# Reshaping a minibinder against a lipopolysaccharide-assembly protein

The surface this binder covers, on a lipopolysaccharide-assembly protein from Cytophagales, consists mostly of strands and loops, mixing aromatic side chains with acidic and polar ones. Two helices of the 66-residue binder lie against it. Every structure and binding outcome here comes from computation, not experiment.

The target: MKSKHNKYFFLILFFILNACSVNYSFTGISIGPEVKTISISTFFNDTGQGPPTIAQQFTEQLKEYFQRNSNLSIVDYGGDLQLEGSITGYRASLRGVSAGTGNNNIDQAAQERLTITVTATFINTYDESQNFSNRSFSFYEDYDPNTAPLNANEQQYVDNIIEQIILDIFNTSVANW

The starting binder: DRIERRLHMIRQYLRFLEGLFDEIRDLAESGASPEEIIEAMEEFARQIRVLFLQISRFIEELRQEA

Here is the predicted structure of the unmutated complex.
């Protein structure tokens, strides 16, 4: 003998439980199963400084990093993920000094610091909670201007800096750190 | 310079969206299934959302310079 009250209560409870527990809570991974492609726009150098190829180098290495370190396919436009930005800072400045030796008033490690800043915007077209807009990513290289001046070593310092910035962008956008 | 670059990027995205719309029109004219048309419209809507975000960011950048 079926109770109509129990039958309808059971059906309603079943639908509520399935809707709450199964469909909505299982998107805990930073890249969802619908996300298969990324489009990375050409980055620009808005600083007017650095090697003339820095923006092209950054763009190509950023694409290569995503291709090597994810299952995403690179597309020209309209990826499931979209990444754009520009180089917004390029500055050499004095960095702190270390104590001298026997003369004690000599600054022997008057280092300079090259700092590069990239501002990037990231869009996940399936999950906007992962978006960021105009976020700054900075890194630096310290060097001794007397033994390894910027004008003779610029490309190496740029290479080191942008490698770290690319890692930081990747980790912030698609890795679950 | 930066303003002109942003307007160029928006124009290029508008051309991309136009291509997506043409694809939807072609699907409809060829008698594609409702499921195919829905999927294409969902992609179109997602890409329109991206254009909205690009425009909103550009407006914000301009306000910060003023």
């Amino acid at each position: 003998m079926k109770s109509k009250h129990n039958k309808y209560f059971f059906l309603i409870l079943f639908f509520i439980l399935n809707a709450c527990s199964v469909n909505y809570s299982f998107t805990g991974i930073s890249i969802g199963p619908e996300v298969k492609t990324i489009s990375i726009s050409t980055f620009f150098n808005d600083t007017g400084q650095g090697p003339p190829t820095i923006a092209q180098q950054f763009t190509e290495q950023l694409k290569e990093y995503f291709q090597r370190n994810s299952n995403l396919s690179i597309v020209d436009y309209g990826g499931d993920l979209q990444l754009e930005g520009s180089i917004t800072g390029y500055r050499a400045s004095l960095r702190g000094v270390s104590a001298g030796t026997g003369n004690n008033n000599i600054d022997q490690a008057a280092q300079e610091r090259l700092t590069i800043t990239v501002t990037a915007t990231f869009i996940n077209t399936y999950d906007e909670s992962q978006n960021f807009s105009n976020r700054s990513f900075s890194f630096y290289e310290d060097y001794d201007p007397n033994t390894a001046p910027l004008n003779a070593n610029e490309q190496q310092y740029v290479d080191n800096i942008i490698e770290q910035i690319i890692l930081d962008i990747f980790n912030t956008s698609v890795a679950n750190w | 310079d930066r303003i002109e670059r942003r307007l160029h990027m928006i124009r290029q995205y508008l051309r991309f969206l136009e291509g997506l719309f043409d694809e939807i029109r072609d699907l409809a004219e060829s008698g594609a299934s409702p499921e195919e048309i829905i999927e294409a419209m969902e992609e179109f809507a997602r890409q329109i959302r991206v254009l909205f975000l690009q425009i909103s960011r550009f407006i914000e950048e301009l306000r910060q310079e003023a």

Each step is compared with the working design, the best so far, which changes only when a step improves on it. Residues belong to the binder unless marked as the target's.

## F16V+E61D

Phe16, on helix 1, rests against target Tyr77 and Gly78, while Glu61, on helix 2, grazes target Asn134. What should F16V+E61D do to engagement?

Probably weaken it. No reliable pose emerges, so contacts cannot explain why, though valine would offer the loop less surface than a ring.

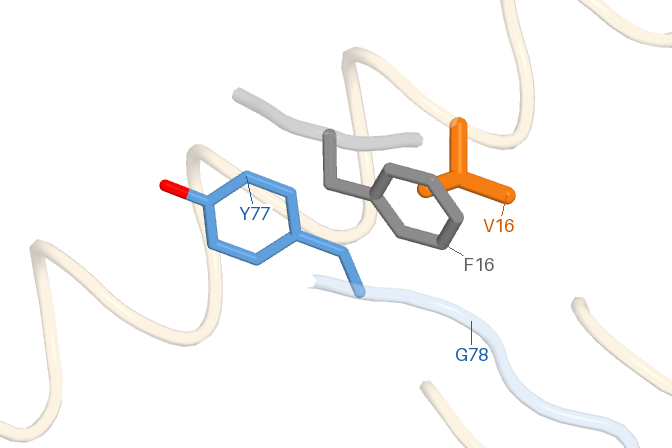
F16V beside target Tyr77 and Gly78, with the old side chain gray, the new one orange and target residues blue. Each close-up shows one of several predicted models, with close polar atoms joined by dashes; only those that persist from model to model count as bonds in the text.

## Y13S+Q54R

Tyr13, on helix 1, hydrogen-bonds to target Gln82; Gln54, on helix 2, has no lasting partner. With Y13S+Q54R, should we expect improvement?

Yes, a large predicted improvement, and this becomes the working design. Ser13 hydrogen-bonds to target Tyr77, including through backbone. Arg54 hydrogen-bonds to target Tyr77 and Gln82 and takes a salt bridge to target Glu84, while Arg6 loses its own. The small serine may make room for the long arginine, but neither swap can be credited alone.

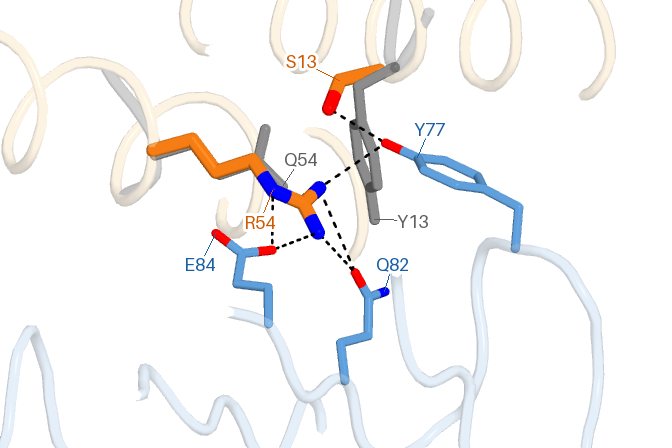
Y13S+Q54R near target Tyr77, Gln82 and Glu84, with the old binder laid onto the new pose.

## R5H+Q47H

Arg5, on helix 1, lies against target Phe44 and salt-bridges to target Asp46. Gln47, on helix 2, hydrogen-bonds to target Gln82. Briefly: R5H+Q47H and binding?

Predicted to impair it. His47 keeps its bond and adds contact with target Gly78. His5 retains the packing but loses the salt bridge, a plausible cost of being shorter and mostly uncharged.

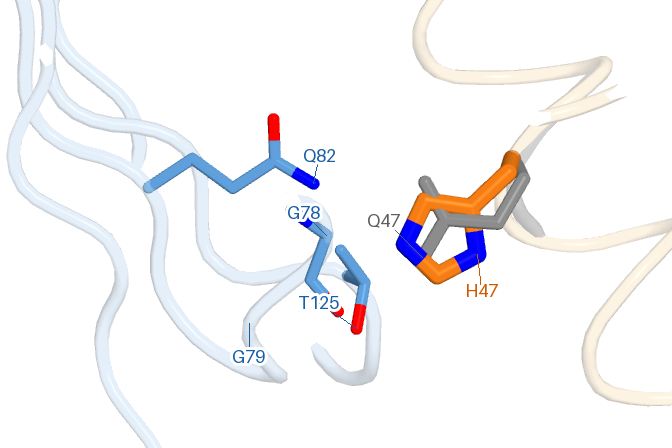
Q47H with target Gly78, Gly79, Gln82 and Thr125.

## R5H+I10L

Arg5 has those same partners, and Ile10, also on helix 1, has no regular target contact. True or false: R5H+I10L strengthens binding?

False; predicted binding gets weaker. Leu10 stays out of the interface, so suspicion again falls on the missing bridge to target Asp46.

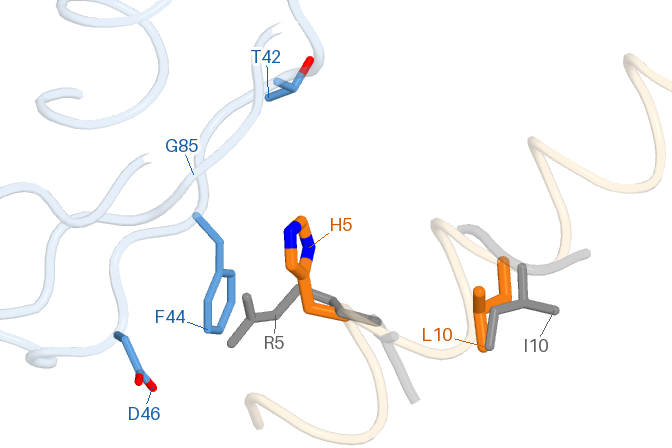
R5H+I10L with target Thr42, Phe44, Asp46 and Gly85.

## Q47H+R57I

Gln47 bonds to target Gln82. Arg57, on helix 2, salt-bridges to target Glu84 and both touches and hydrogen-bonds to target Thr121. Say we engineer Q47H+R57I: gain, loss or no real change?

A predicted gain, carried forward. His47 hydrogen-bonds to the backbone of target Gly78, and Ile57 leans on target Ser133. Arg6 regains its bridge to target Glu84, and Leu53 settles against target Ile123. With Arg54 already serving that acid, Arg57 may have been dispensable.

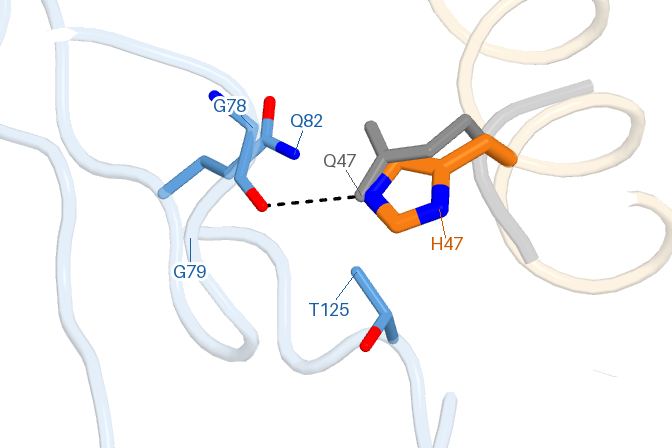
Q47H among target Gly78, Gly79, Gln82 and Thr125.

## R5Q+I48T

Arg5 still engages target Phe44 and Asp46, whereas Ile48, on helix 2, has no firm partner. What follows from R5Q+I48T?

Probably weaker engagement. Gln5 keeps the aromatic contact but cannot form a salt bridge, which suggests packing alone is insufficient here. Thr48 stays clear of the target.

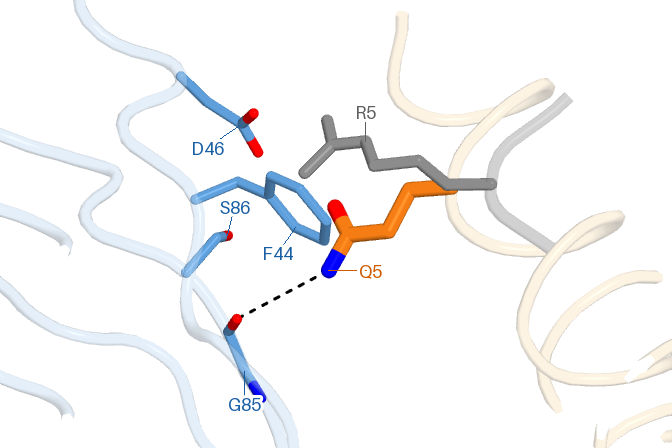
R5Q with target Phe44, Asp46, Gly85 and Ser86.

## R2F+R5E

Arg2, at the start of helix 1, brushes target Asp46, Arg5's salt-bridge partner. Should R2F+R5E improve the binder?

No, expect a decline. Phe2 finds no partner, and Glu5, though still against target Phe44, puts negative charge beside target Asp46, likely turning attraction into repulsion.

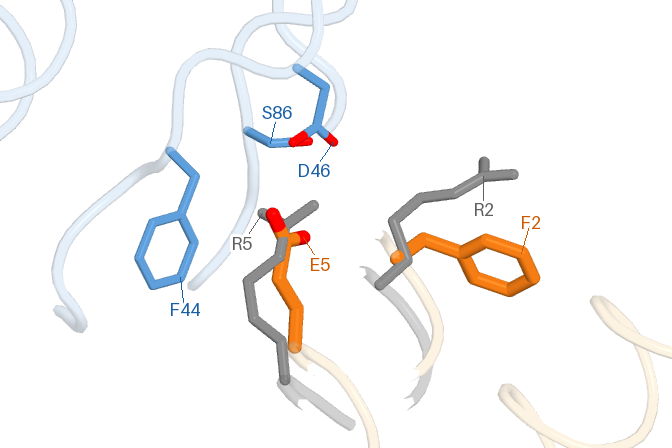
R2F+R5E with target Phe44, Asp46 and Ser86.

## R6Y+R46K

Arg6, on helix 1, bonds to target Glu84 and Asn134. Arg46, on helix 2, lies along target Thr125 and Tyr126, hydrogen-bonding to the latter. What of R6Y+R46K and binding?

The prediction is that it suffers. Tyr6 holds neither partner. Lys46 keeps the hydrogen bond but stops packing against target Tyr126, perhaps for lack of arginine's flat end group. Either loss could matter.

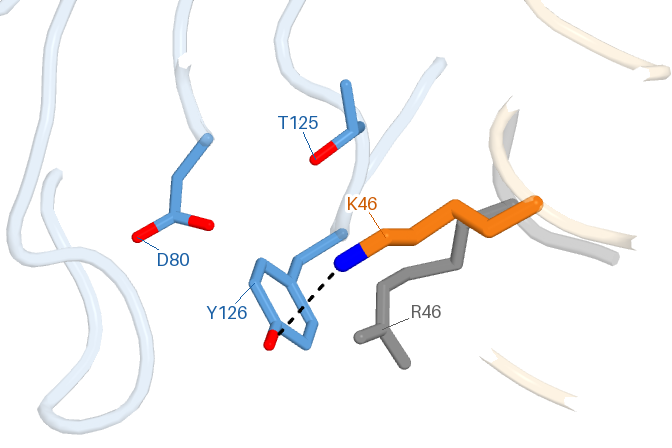
R46K with target Asp80, Thr125 and Tyr126.

## F16Y+R46F

Phe16 covers target Tyr77 and Gly78, and Arg46 covers target Thr125 and Tyr126. Is it true that F16Y+R46F strengthens binding?

No; predicted binding is far weaker, with no trustworthy pose. Phenylalanine cannot replace Arg46's side-chain hydrogen bond, and tyrosine adds a hydroxyl to accommodate, but the cause remains unresolved.

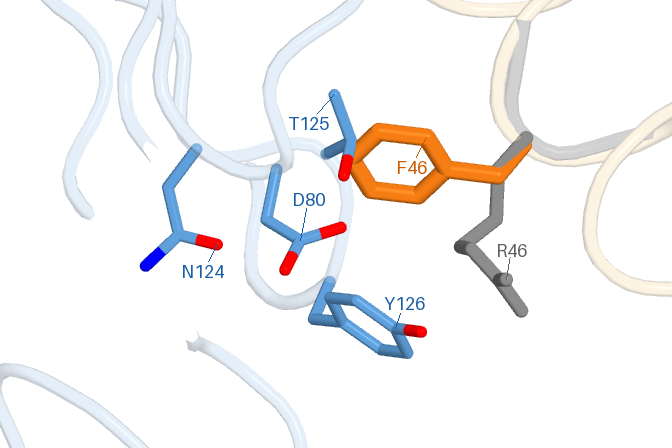
R46F near target Asp80, Asn124, Thr125 and Tyr126, with the variant laid onto the earlier pose.

## R49P

Arg49, on helix 2, salt-bridges to target Glu128. Suppose we make R49P: gain, loss or neither?

A computed gain, and the working design takes it. Pro49 nestles against target Glu128 and His47 reaches target Thr125, although Arg6 loses its salt bridge. Proline usually strains a helix, so a local adjustment may improve the fit; the contacts do not fully explain this.

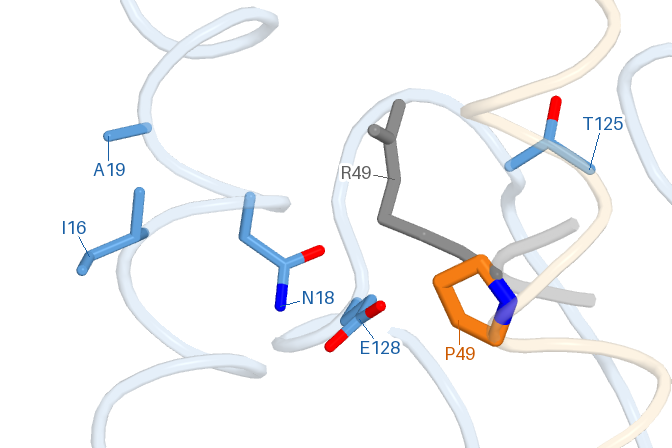
R49P with target Ile16, Asn18, Ala19, Thr125 and Glu128.

## R5H+E61D

Arg5 holds target Phe44 and Asp46, and Glu61 now hydrogen-bonds to target Asn134. What would you predict for R5H+E61D?

Probably weaker engagement. His5 loses the salt bridge, the shorter Asp61 hardly reaches its partner, and Ser13 and Arg54 lose their bonds to target Tyr77. Arg2 picks up target Asp46, apparently without making up the difference.

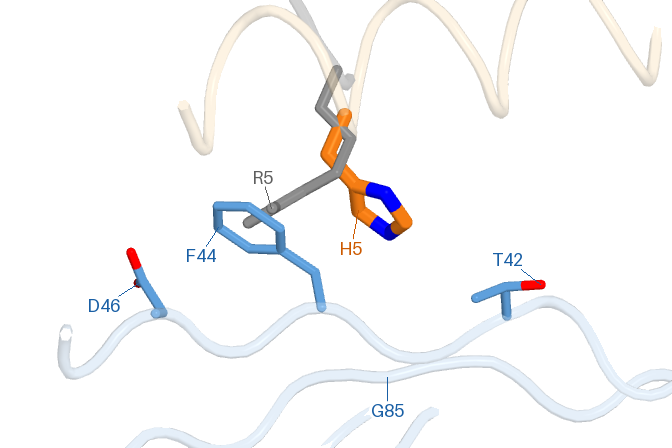
R5H with target Thr42, Phe44, Asp46 and Gly85.

## R5H+F52K

Arg5 has its usual partners; Phe52, on helix 2, has no sustained target contact. If we introduce R5H+F52K, should the binder improve?

No, a decline is expected. His5 only skims target Phe44, and Arg2 again takes over target Asp46. Lys52 finds no partner, though losing a large hydrophobic residue could affect the binder's own packing.

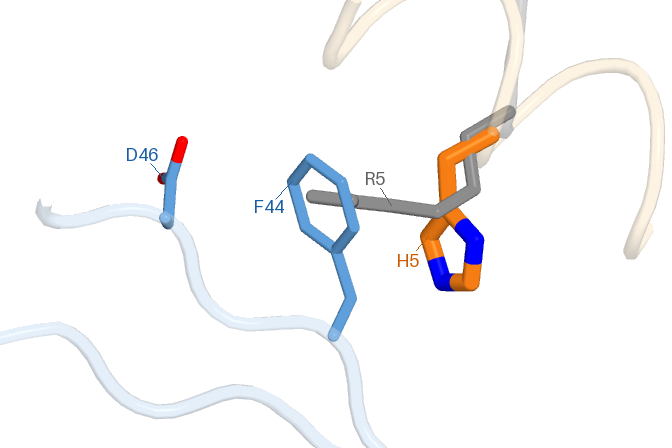
R5H beside target Phe44 and Asp46.

## R54P

Arg54 links target Tyr77, Gln82 and Glu84. In brief, R54P and binding?

Predicted to impair it severely, leaving no dependable pose. Proline cannot supply any of those side-chain bonds and may also distort helix 2.

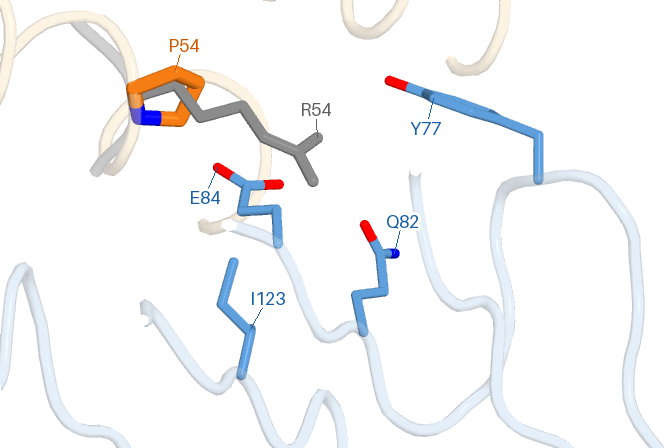
R54P near target Tyr77, Gln82, Glu84 and Ile123, with the variant laid onto the earlier pose.

## F16K+R54Q

Phe16 rests on target Tyr77 and Gly78, next to Arg54's polar network. True or false: F16K+R54Q tightens binding?

False; modelled binding is much weaker. Lys16 keeps the packing and adds a hydrogen bond to the backbone of target Gly78. Gln54, however, scarcely reaches target Glu84, and Ser13 loses target Tyr77. The dismantled network is the likelier cause, so arginine's reach and charge seem to matter.

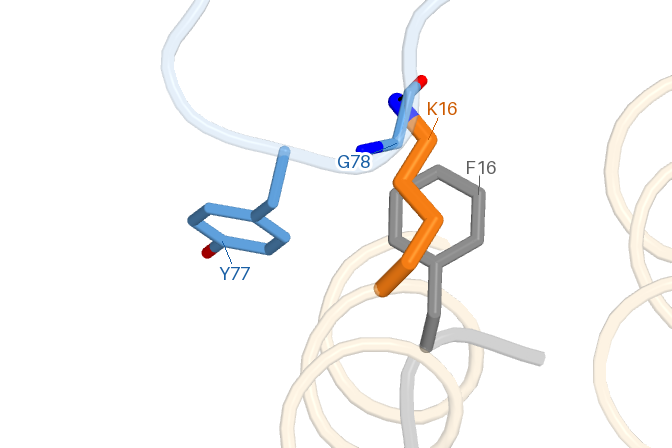
F16K beside target Tyr77 and Gly78.

## P49K+E61D

Pro49 sits against target Glu128, and Glu61 bonds to target Asn134. Say we build P49K+E61D: gain, loss or no real change?

A predicted loss. Asp61 keeps the hydrogen bond this time, but Lys49 makes only glancing contact with the acid, and His47 leaves target Thr125. Opposite charges evidently do not guarantee a salt bridge.

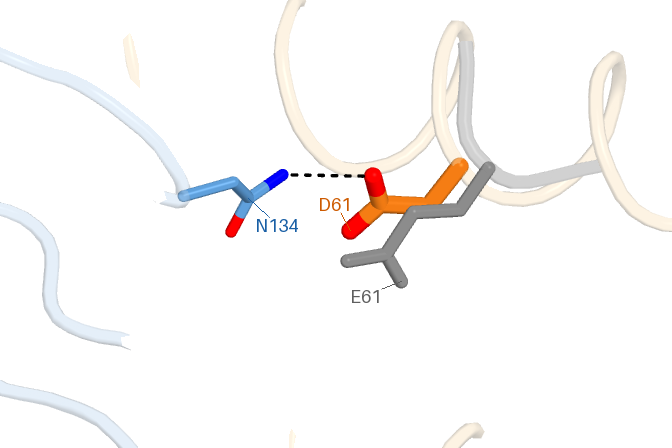
E61D beside target Asn134.

## R2M+P49K

Arg2 lightly touches target Asp46, and Pro49 meets target Glu128. What consequence should R2M+P49K have?

Probably weaker engagement. Met2 has no stable partner, Lys49 again hardly meets the acid, and His47 again loses target Thr125. The repetition suggests proline supports a closer local fit.

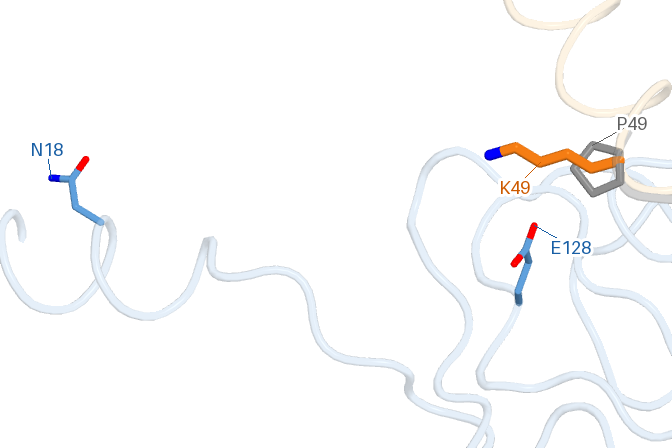
P49K with target Asn18 and Glu128.

## R2Y+V50F

Arg2 skirts target Asp46, while Val50, on helix 2, presses against target Ile123. Should we expect R2Y+V50F to help?

No, expect a steep decline. Tyr2 finds no partner. Phe50 spreads across target Gln82, Glu84 and Ile123, but the pose shifts and Ser13 loses its backbone bond to target Tyr77. The ring is probably too bulky for this spot.

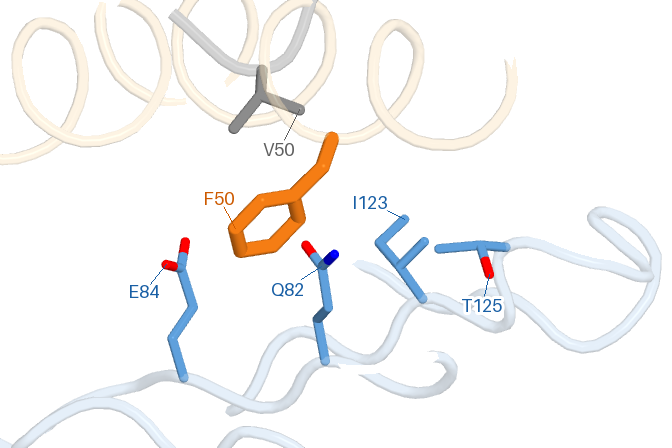
V50F with target Gln82, Glu84, Ile123 and Thr125.

## What this target wants

The best design carries Y13S+Q47H+R49P+Q54R+R57I. Its predicted binding is far better than the start's, with a confidently modelled interface.

Its sequence: DRIERRLHMIRQSLRFLEGLFDEIRDLAESGASPEEIIEAMEEFARHIPVLFLRISIFIEELRQEA

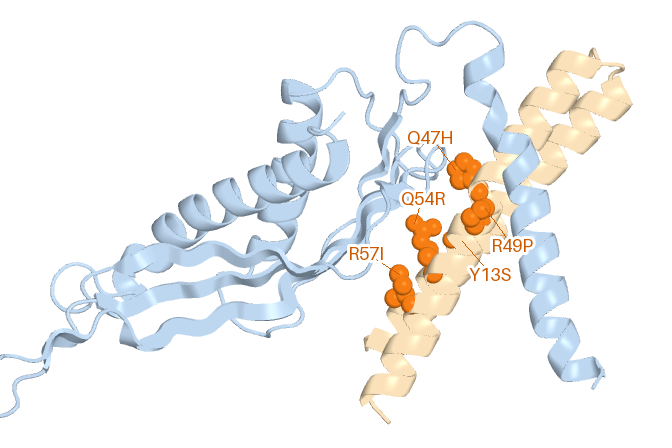
The final complex, with the target pale blue, the binder pale orange and side chains that differ from the start as orange spheres.

The predictions favor a central polar network: a long, positive Arg54 reaching target Tyr77, Gln82 and Glu84, with a small Ser13 bonding to target Tyr77. They also favor Arg5 at target Phe44 and Asp46; every replacement fared worse, though always alongside another swap.

Around these, the preferred design places aromatic Phe16 and hydrogen-bonding His47 at the target's Tyr77–Gly78 loop, Arg46 along target Thr125 and Tyr126, and Glu61 at target Asn134. Nonpolar residues supply the packing: Pro49 at target Glu128, Val50 and Leu53 at target Ile123, and Ile57 at target Ser133.

The predictions argue against neutral or acidic residues at binder position 5, bulk at 50, lysine in place of Pro49, and giving up Arg54. Proline's benefit at 49 does not extend to 54.